# Side-chain substitutions in a nanobody against a bacterial ABM domain-containing protein

The starting design is a 115-residue nanobody modelled against a mostly helical surface of a bacterial ABM domain-containing protein. All structures and outcomes here are computed rather than measured, so read every change in binding as a prediction.

Target: MKDQEITVVYKWTAKAEKGNELKAIYEQVEKQMKENEPGALRVDCFFNESTGVLLVLDLFKDSDALGFHLGTTAAGHFPELLQIAQPGPFLFCGEVPEQLQQAAIGMGLDATFAPKAFGFERSIV

Starting binder: QLQLVESGGGLVQAGGSMRLSCAASRNVENYVVGWHRQAPGKQRELVAKIFVKYPYYADSVKGRFTISRDNTKNTVYLQMNSLKVEDTAVYYCAALMMALGAEYWGQGTQVTVSS

Predicted structure:
Amino acid sequence: MKDQEITVVYKWTAKAEKGNELKAIYEQVEKQMKENEPGALRVDCFFNESTGVLLVLDLFKDSDALGFHLGTTAAGHFPELLQIAQPGPFLFCGEVPEQLQQAAIGMGLDATFAPKAFGFERSIV
Amino acid sequence: QLQLVESGGGLVQAGGSMRLSCAASRNVENYVVGWHRQAPGKQRELVAKIFVKYPYYADSVKGRFTISRDNTKNTVYLQMNSLKVEDTAVYYCAALMMALGAEYWGQGTQVTVSS
């Protein structure tokens, strides 16, 4: 059921000359998500060399998958990322329970939350 | 500053159970709180951690240990069942405030499992 899915779109902006390190850390984040988080359904990372901006799209099966990610892979890498990049904003799309919204805000994320209003998905196979 | 105080350690026979408590000096709902252990001559290793209601366990303790929290008491618990001699270690409570990169540690409590 796709009505429980949560999309998070966010960025990290590398500090001066830290773009390669940011990409390298996020390769490890992606690897850990792929190996350890079956509820992480899609992870796309996009990097702009001229601005040092890493844009990330995460698709989670549900809010439990999001909470697990925040408490495991994300928590494990956030301290090293903060040394070399500025986080945010974080755009949480879908039904995020209030307790998890408060936790994201409380851990200091520049977070915005919006439930799904409408949309469609096209199947081309 | 966040302060963490562990309690509940001691001596227990193999196969027994023990519950550790980590009392925090303030609300830790938005922290990742967990337990690490260090056996003599070994590196400190993660045992379990909890964020909100989402626990994580090291493979060596899955099915035997349970982490839980009581936010009304600012306390995190580690229930340890089916204890083995290799679980003997000093157990430390730790809390991480992710966006600040701040990590806080307790002083540790000894757990000794005798055969």

Residues are numbered sequentially along each chain, without an antibody numbering scheme. In the binder's CDR2 loop, F51 rests against target L70, G71, A103 and M107, and V52 meets target Q99. Binder K53 and Y54 engage target D64, while K49 and Y56 lie against target T72. In CDR3, residues 96 to 99 span target residues from A74 to P79, along with M107 and G108. In CDR1, N30 touches target G106 and V32 touches target A75.

Each mutant is made from the incumbent, the best design so far, and compared with it. Substituted positions always belong to the binder.

1. The mutant with M to L at position 97 should bind the target more avidly than the starting design. Leucine touches target M107, as methionine does, and the gains appear nearby: binder A99 reaches target F78, while binder L100 forms a backbone hydrogen bond with target M107 and meets target G108. The less flexible leucine may help seat CDR3. This mutant becomes the incumbent.

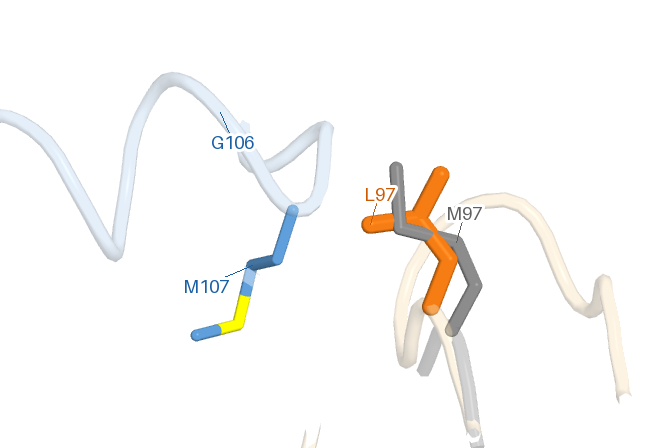
M to L at position 97 beside target G106 and M107, with the old side chain gray, the new one orange and target residues blue. In every panel, a dashed line is a polar contact in that particular model; the description keeps to bonds found in a majority of the models.

2. Note on Y to F at position 54 with L to N at position 96: predicted binding goes down sharply. In the incumbent, Y54 hydrogen-bonds to target D64 and L96 lies against target A75 and P79. The mutant cannot be placed reliably. Removing the hydroxyl or putting an amide against nonpolar residues could each be responsible.

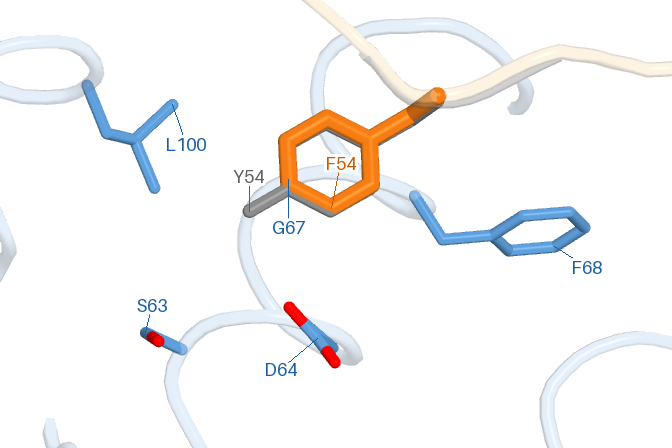
Y to F at position 54, with target D64, G67 and F68.

3. Versus the incumbent, F to M at position 51 with G to N at position 101 is predicted to bind far worse. Binder F51 nestles among target L70, G71, L100, A103 and M107, whereas binder G101 only grazes target L82. Losing the ring seems the likelier cause, but the mutant has no dependable pose and neither substitution is tested alone.

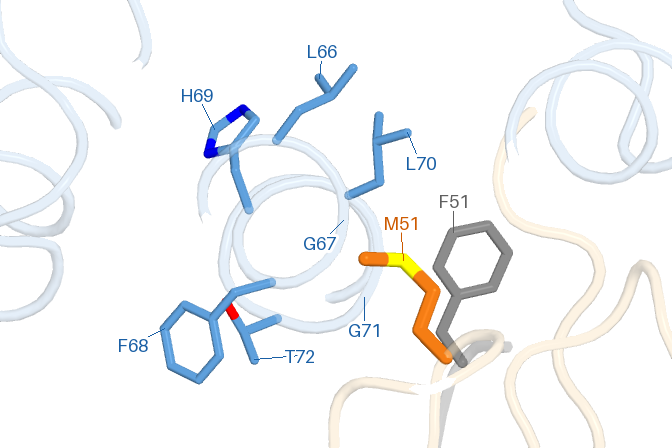
F to M at position 51, laid onto the earlier design's pose, with target G67, L70 and G71.

4. Introducing F to Y at position 51 and A to V at position 99 greatly decreases predicted affinity. No convincing complex emerges. Tyrosine adds a hydroxyl to a largely nonpolar site, and valine adds bulk where binder A99 fits against target F78, G108 and L109. Either could spoil the fit.

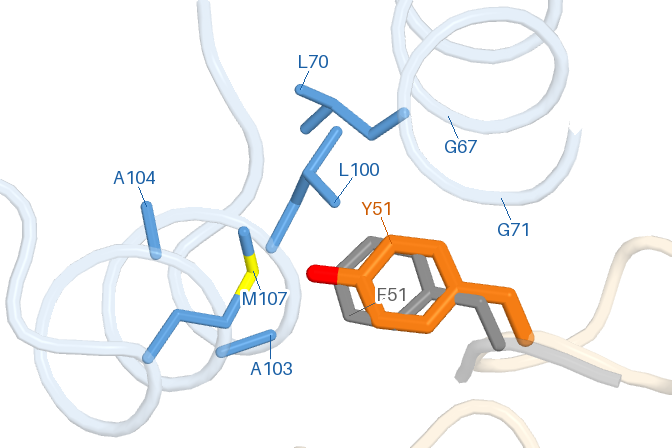
F to Y at position 51, with target L70, G71, L100, A103 and M107.

5. Should the binder carry Y to F at position 54 and Y to L at position 56, its affinity is expected to fall steeply. Both tyrosines lean on target F68 in the incumbent, and Y56 also covers target T72. The mutant's placement is uncertain. A second setback involving F54 suggests that the hydrogen bond to target D64 matters, without proving it.

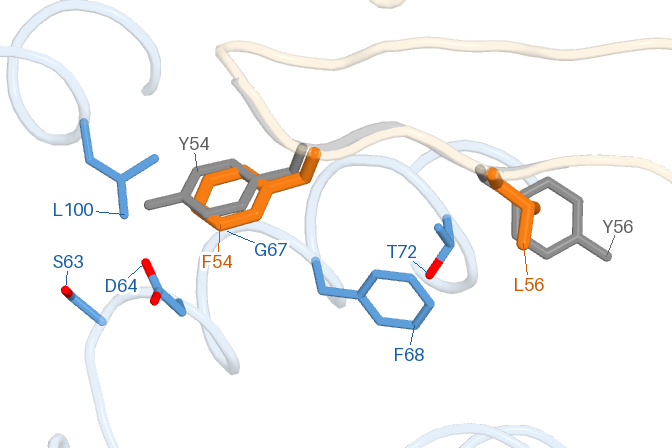
Y to F at position 54 and Y to L at position 56, with target D64, F68 and T72.

6. The mutant with N to S at position 30 and L to I at position 100 should bind more avidly than the incumbent. Serine keeps the contact with target G106 and adds A103. Isoleucine retains the backbone bond to target M107 and now also packs against that residue, as does binder A99. Closer packing apparently outweighs a lost hydrogen bond from binder K49 to the target T72 backbone. Both substitutions are carried forward.

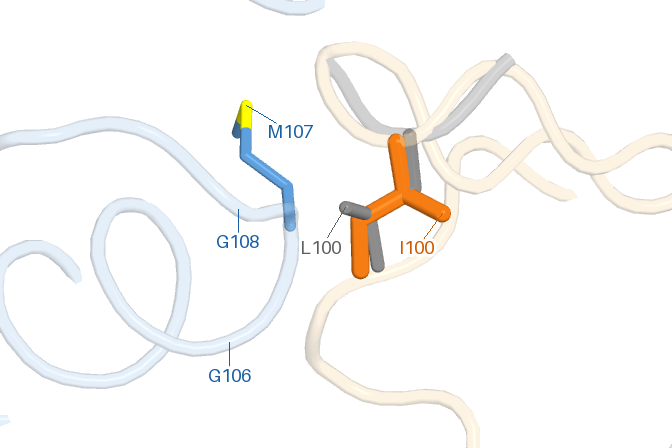
L to I at position 100, with target G106, M107 and G108.

7. Note on S to I at position 30 with Y to E at position 54: modelled binding drops a long way. There is no trustworthy pose to inspect. Glutamate would replace a ring lying on target G67 and F68 with a negative charge beside target D64, and isoleucine might crowd target A103 and G106.

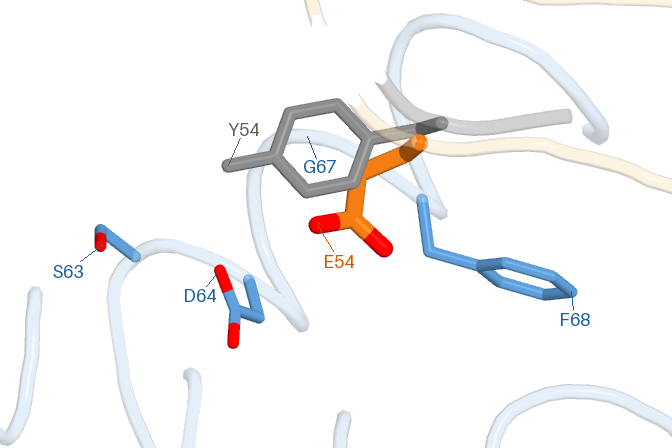
Y to E at position 54, with target S63, D64, G67 and F68.

8. Versus the incumbent, L to F at position 97 with I to P at position 100 should bind much worse. Phenylalanine keeps target M107 and adds G106, but proline only brushes the target. Having no amide hydrogen, it cannot donate a backbone hydrogen bond, and the bond from position 100 to target M107 disappears. Binder A99 also loses packing with target F78, M107 and L109, suggesting a displaced loop.

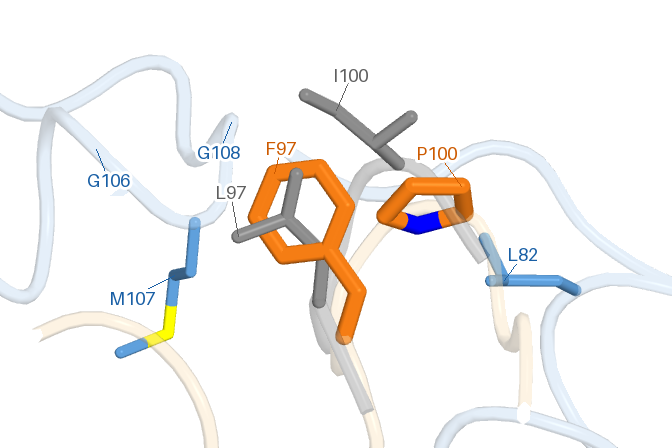
L to F at position 97 and I to P at position 100, with target L82, G106, M107 and G108.

9. Introducing K to Y at position 53 and L to Y at position 97 sharply lowers computed affinity. Binder Y53 exchanges a marginal contact with target D64 for packing on Q99. Binder Y97 leaves target M107 and hydrogen-bonds to the G106 backbone. These gains seem not to repay the losses, which include the bond from binder Y54 to target D64.

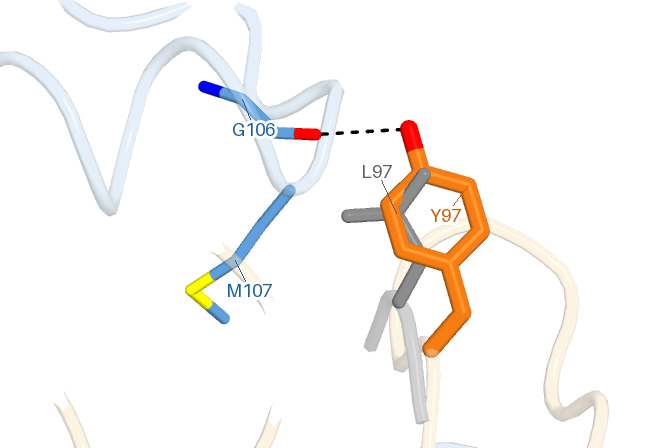
L to Y at position 97, with target G106 and M107.

10. Should the binder carry L to I at position 97, its affinity is predicted to fall. Leucine rests on target M107, but isoleucine finds no lasting contact, and binder M98 and A99 lose target A74 and F78, respectively. Since the side chains are isomers, shape is the likely issue: branching next to the backbone appears to suit this position poorly.

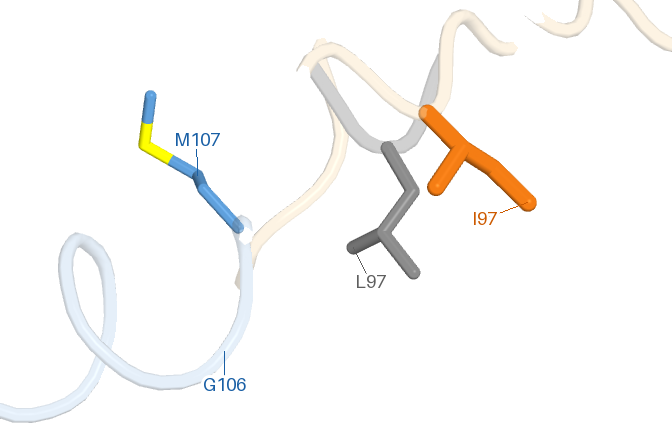
L to I at position 97, with target G106 and M107.

11. The mutant with M to Y at position 98 should bind about as well as the incumbent. Tyrosine preserves methionine's contacts with target L70, A74, A75, F78 and M107 and hydrogen-bonds to the L70 backbone. Binder S30 gains a bond to the target A103 backbone, but binder A99 and I100 lose theirs to target M107. Gains and losses may cancel, and methionine stays.

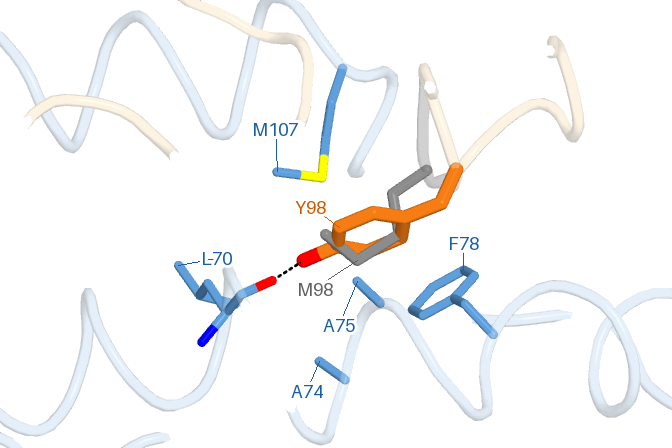
M to Y at position 98, with target L70, A74, A75, F78 and M107.

12. Note on M to G at position 98 with I to Y at position 100: predicted binding goes down. Glycine has no side chain to fill methionine's hydrophobic site. Binder Y100 still lies against target M107 and G108 but lacks the backbone bond. Either loss could contribute.

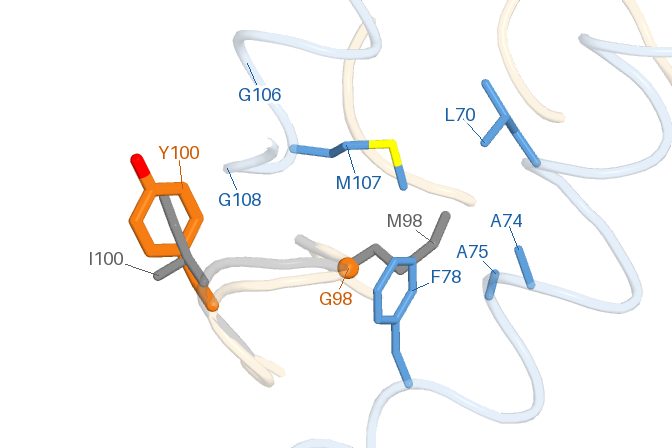
M to G at position 98 and I to Y at position 100, with target L70, F78, M107 and G108.

13. Versus the incumbent, M to I at position 98 with A to R at position 99 is expected to bind worse. Isoleucine misses target L70 and A74, which methionine reaches. Arginine touches target M107 but gives up alanine's backbone bond there and its packing with target F78, G108 and L109. One side chain may be too short and the other too large.

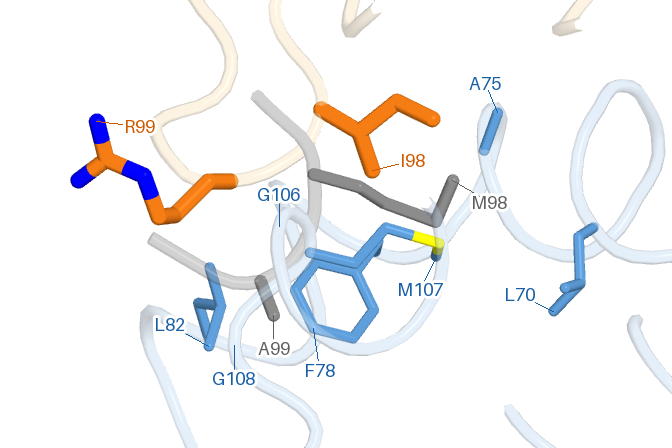
M to I at position 98 and A to R at position 99, with target L70, A75, F78 and M107.

14. Introducing E to S at position 29 leaves predicted affinity essentially unchanged. Glutamate hydrogen-bonds to target Q99, whereas serine merely skims target A103. That bond appears dispensable, perhaps because water can replace it. The incumbent keeps E29.

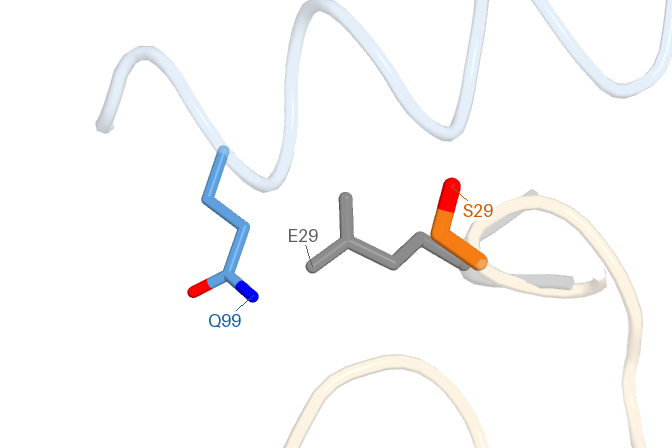
E to S at position 29, with target Q99.

15. Should the binder carry S to Q at position 30 and Y to V at position 56, its computed affinity will fall substantially. Glutamine keeps target G106 but loses A103, while valine still meets target F68 and T72. Elsewhere, binder F51, L97 and A99 part from target L100, M107 and F78, respectively. Such scattered losses suggest that the whole binder shifts.

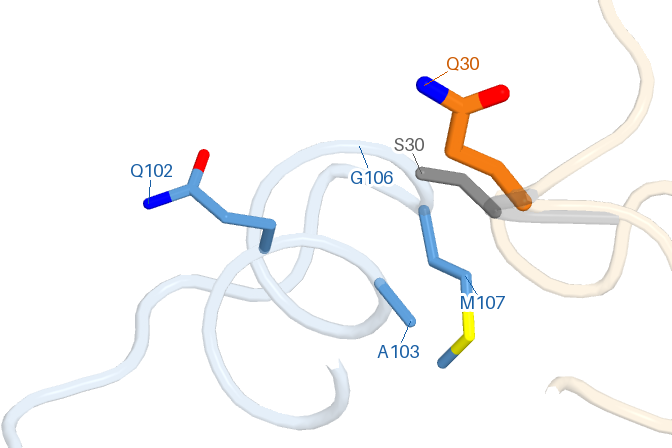
S to Q at position 30, with target Q102, A103, G106 and M107.

16. The mutant with F to Y at position 51 and A to V at position 99, now built on the current incumbent, should bind far less avidly. This time the pair yields interpretable contacts. Binder Y51 loses target L100 and A103, and V99 loses target F78 and L109. The backbone bonds from binder positions 99 and 100 to target M107 also vanish. Crowding at either substituted site is plausible.

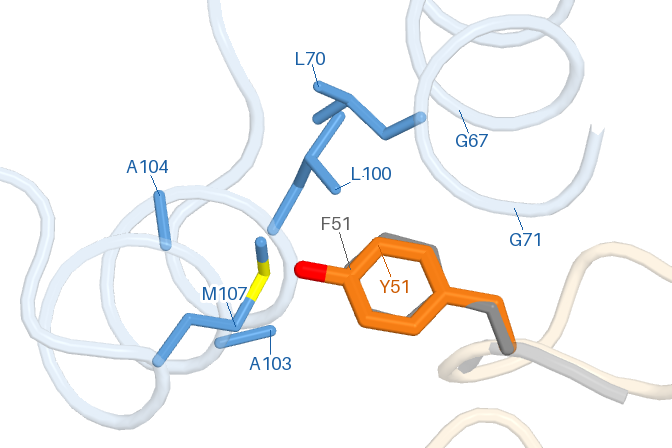
F to Y at position 51, with target L70, L100, A103 and M107.

17. Note on E to P at position 29: predicted binding goes down steeply. The bond to target Q99 is lost, but serine loses it without penalty, so proline's constrained backbone is the likelier cause. Binder I100 also loses its bond and packing with target M107. The Y98 mutant tolerates that loss too, so contacts alone do not explain this drop.

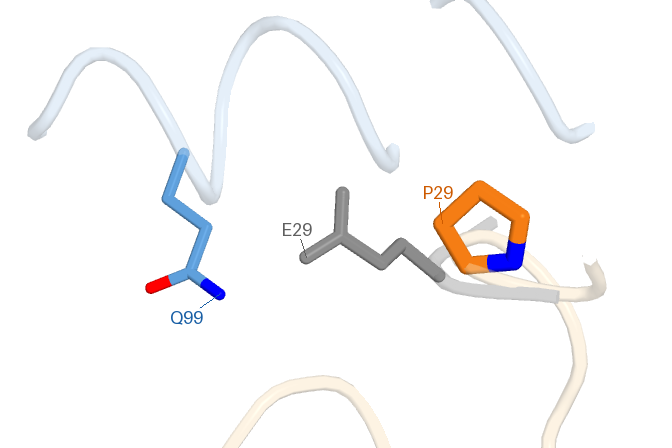
E to P at position 29, with target Q99.

18. Versus the incumbent, M to L at position 98 is predicted to bind worse. Leucine keeps target A74, A75, F78 and M107 but falls short of L70, and binder A99 loses packing with target M107. A salt bridge gained between binder K53 and target D64 does not appear to compensate. Reach probably matters, since methionine and tyrosine both touch target L70 and fare alike.

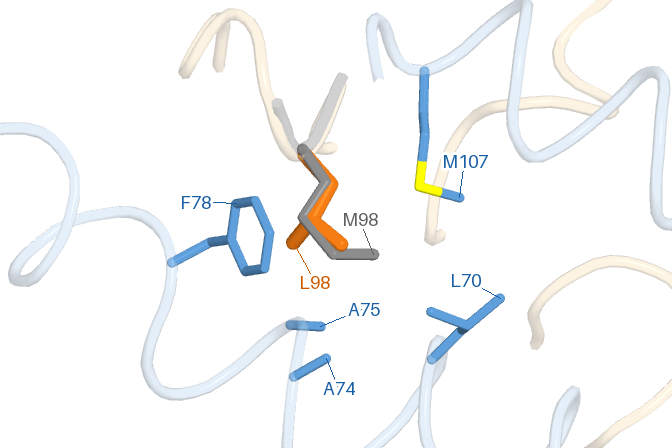
M to L at position 98, with target L70, A74, A75, F78 and M107.

19. Introducing V to L at position 52 and I to R at position 100 increases predicted affinity. The longer leucine extends beyond target Q99 to target L100 and A103. Arginine preserves isoleucine's contacts and adds a hydrogen bond to the target G106 backbone. Binder K53 forms a salt bridge with target D64, and binder K49 moves its hydrogen bond from the backbone of target G71 to that of T72. Either substitution may supply the gain, and both are kept.

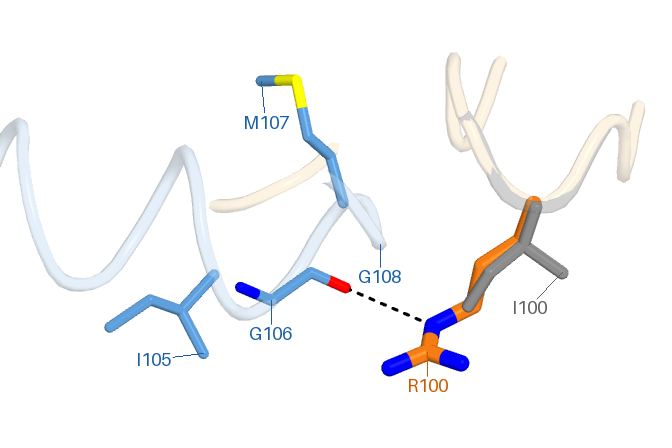
I to R at position 100, with target I105, G106, M107 and G108.

The best design overall carries S30, L52, L97 and R100 and is predicted to bind far better than the starting design.

Final binder: QLQLVESGGGLVQAGGSMRLSCAASRNVESYVVGWHRQAPGKQRELVAKIFLKYPYYADSVKGRFTISRDNTKNTVYLQMNSLKVEDTAVYYCAALLMARGAEYWGQGTQVTVSS

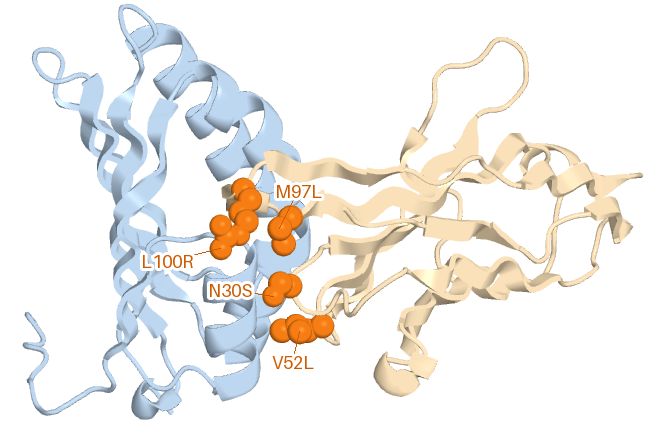
The final complex, with the target pale blue, the binder pale orange and side chains that differ from the start as orange spheres.

Against this target, the predictions favor a fitted hydrophobic center edged by hydrogen bonds. In CDR2, they favor phenylalanine at position 51 among target L70, L100 and M107, leucine at 52, and tyrosines at 54 and 56 over target F68, with binder K53 and Y54 engaging target D64. These preferences come from paired substitutions, so their individual weights are uncertain.

In CDR3, they favor leucine at 97, a side chain at 98 long enough to reach target L70, and a small alanine at 99. Position 100 accommodates leucine, isoleucine or arginine, each keeping a backbone bond to target M107. In CDR1, a small serine suits position 30, and either glutamate or serine serves at 29.

The clearest things to avoid are proline at 29, isoleucine at 97 and leucine at 98, each unfavorable on its own. Paired substitutions also argue against proline at 100, aromatic rings at 97, added bulk at 30 or 99, and replacing the binder's F51, Y54 or Y56.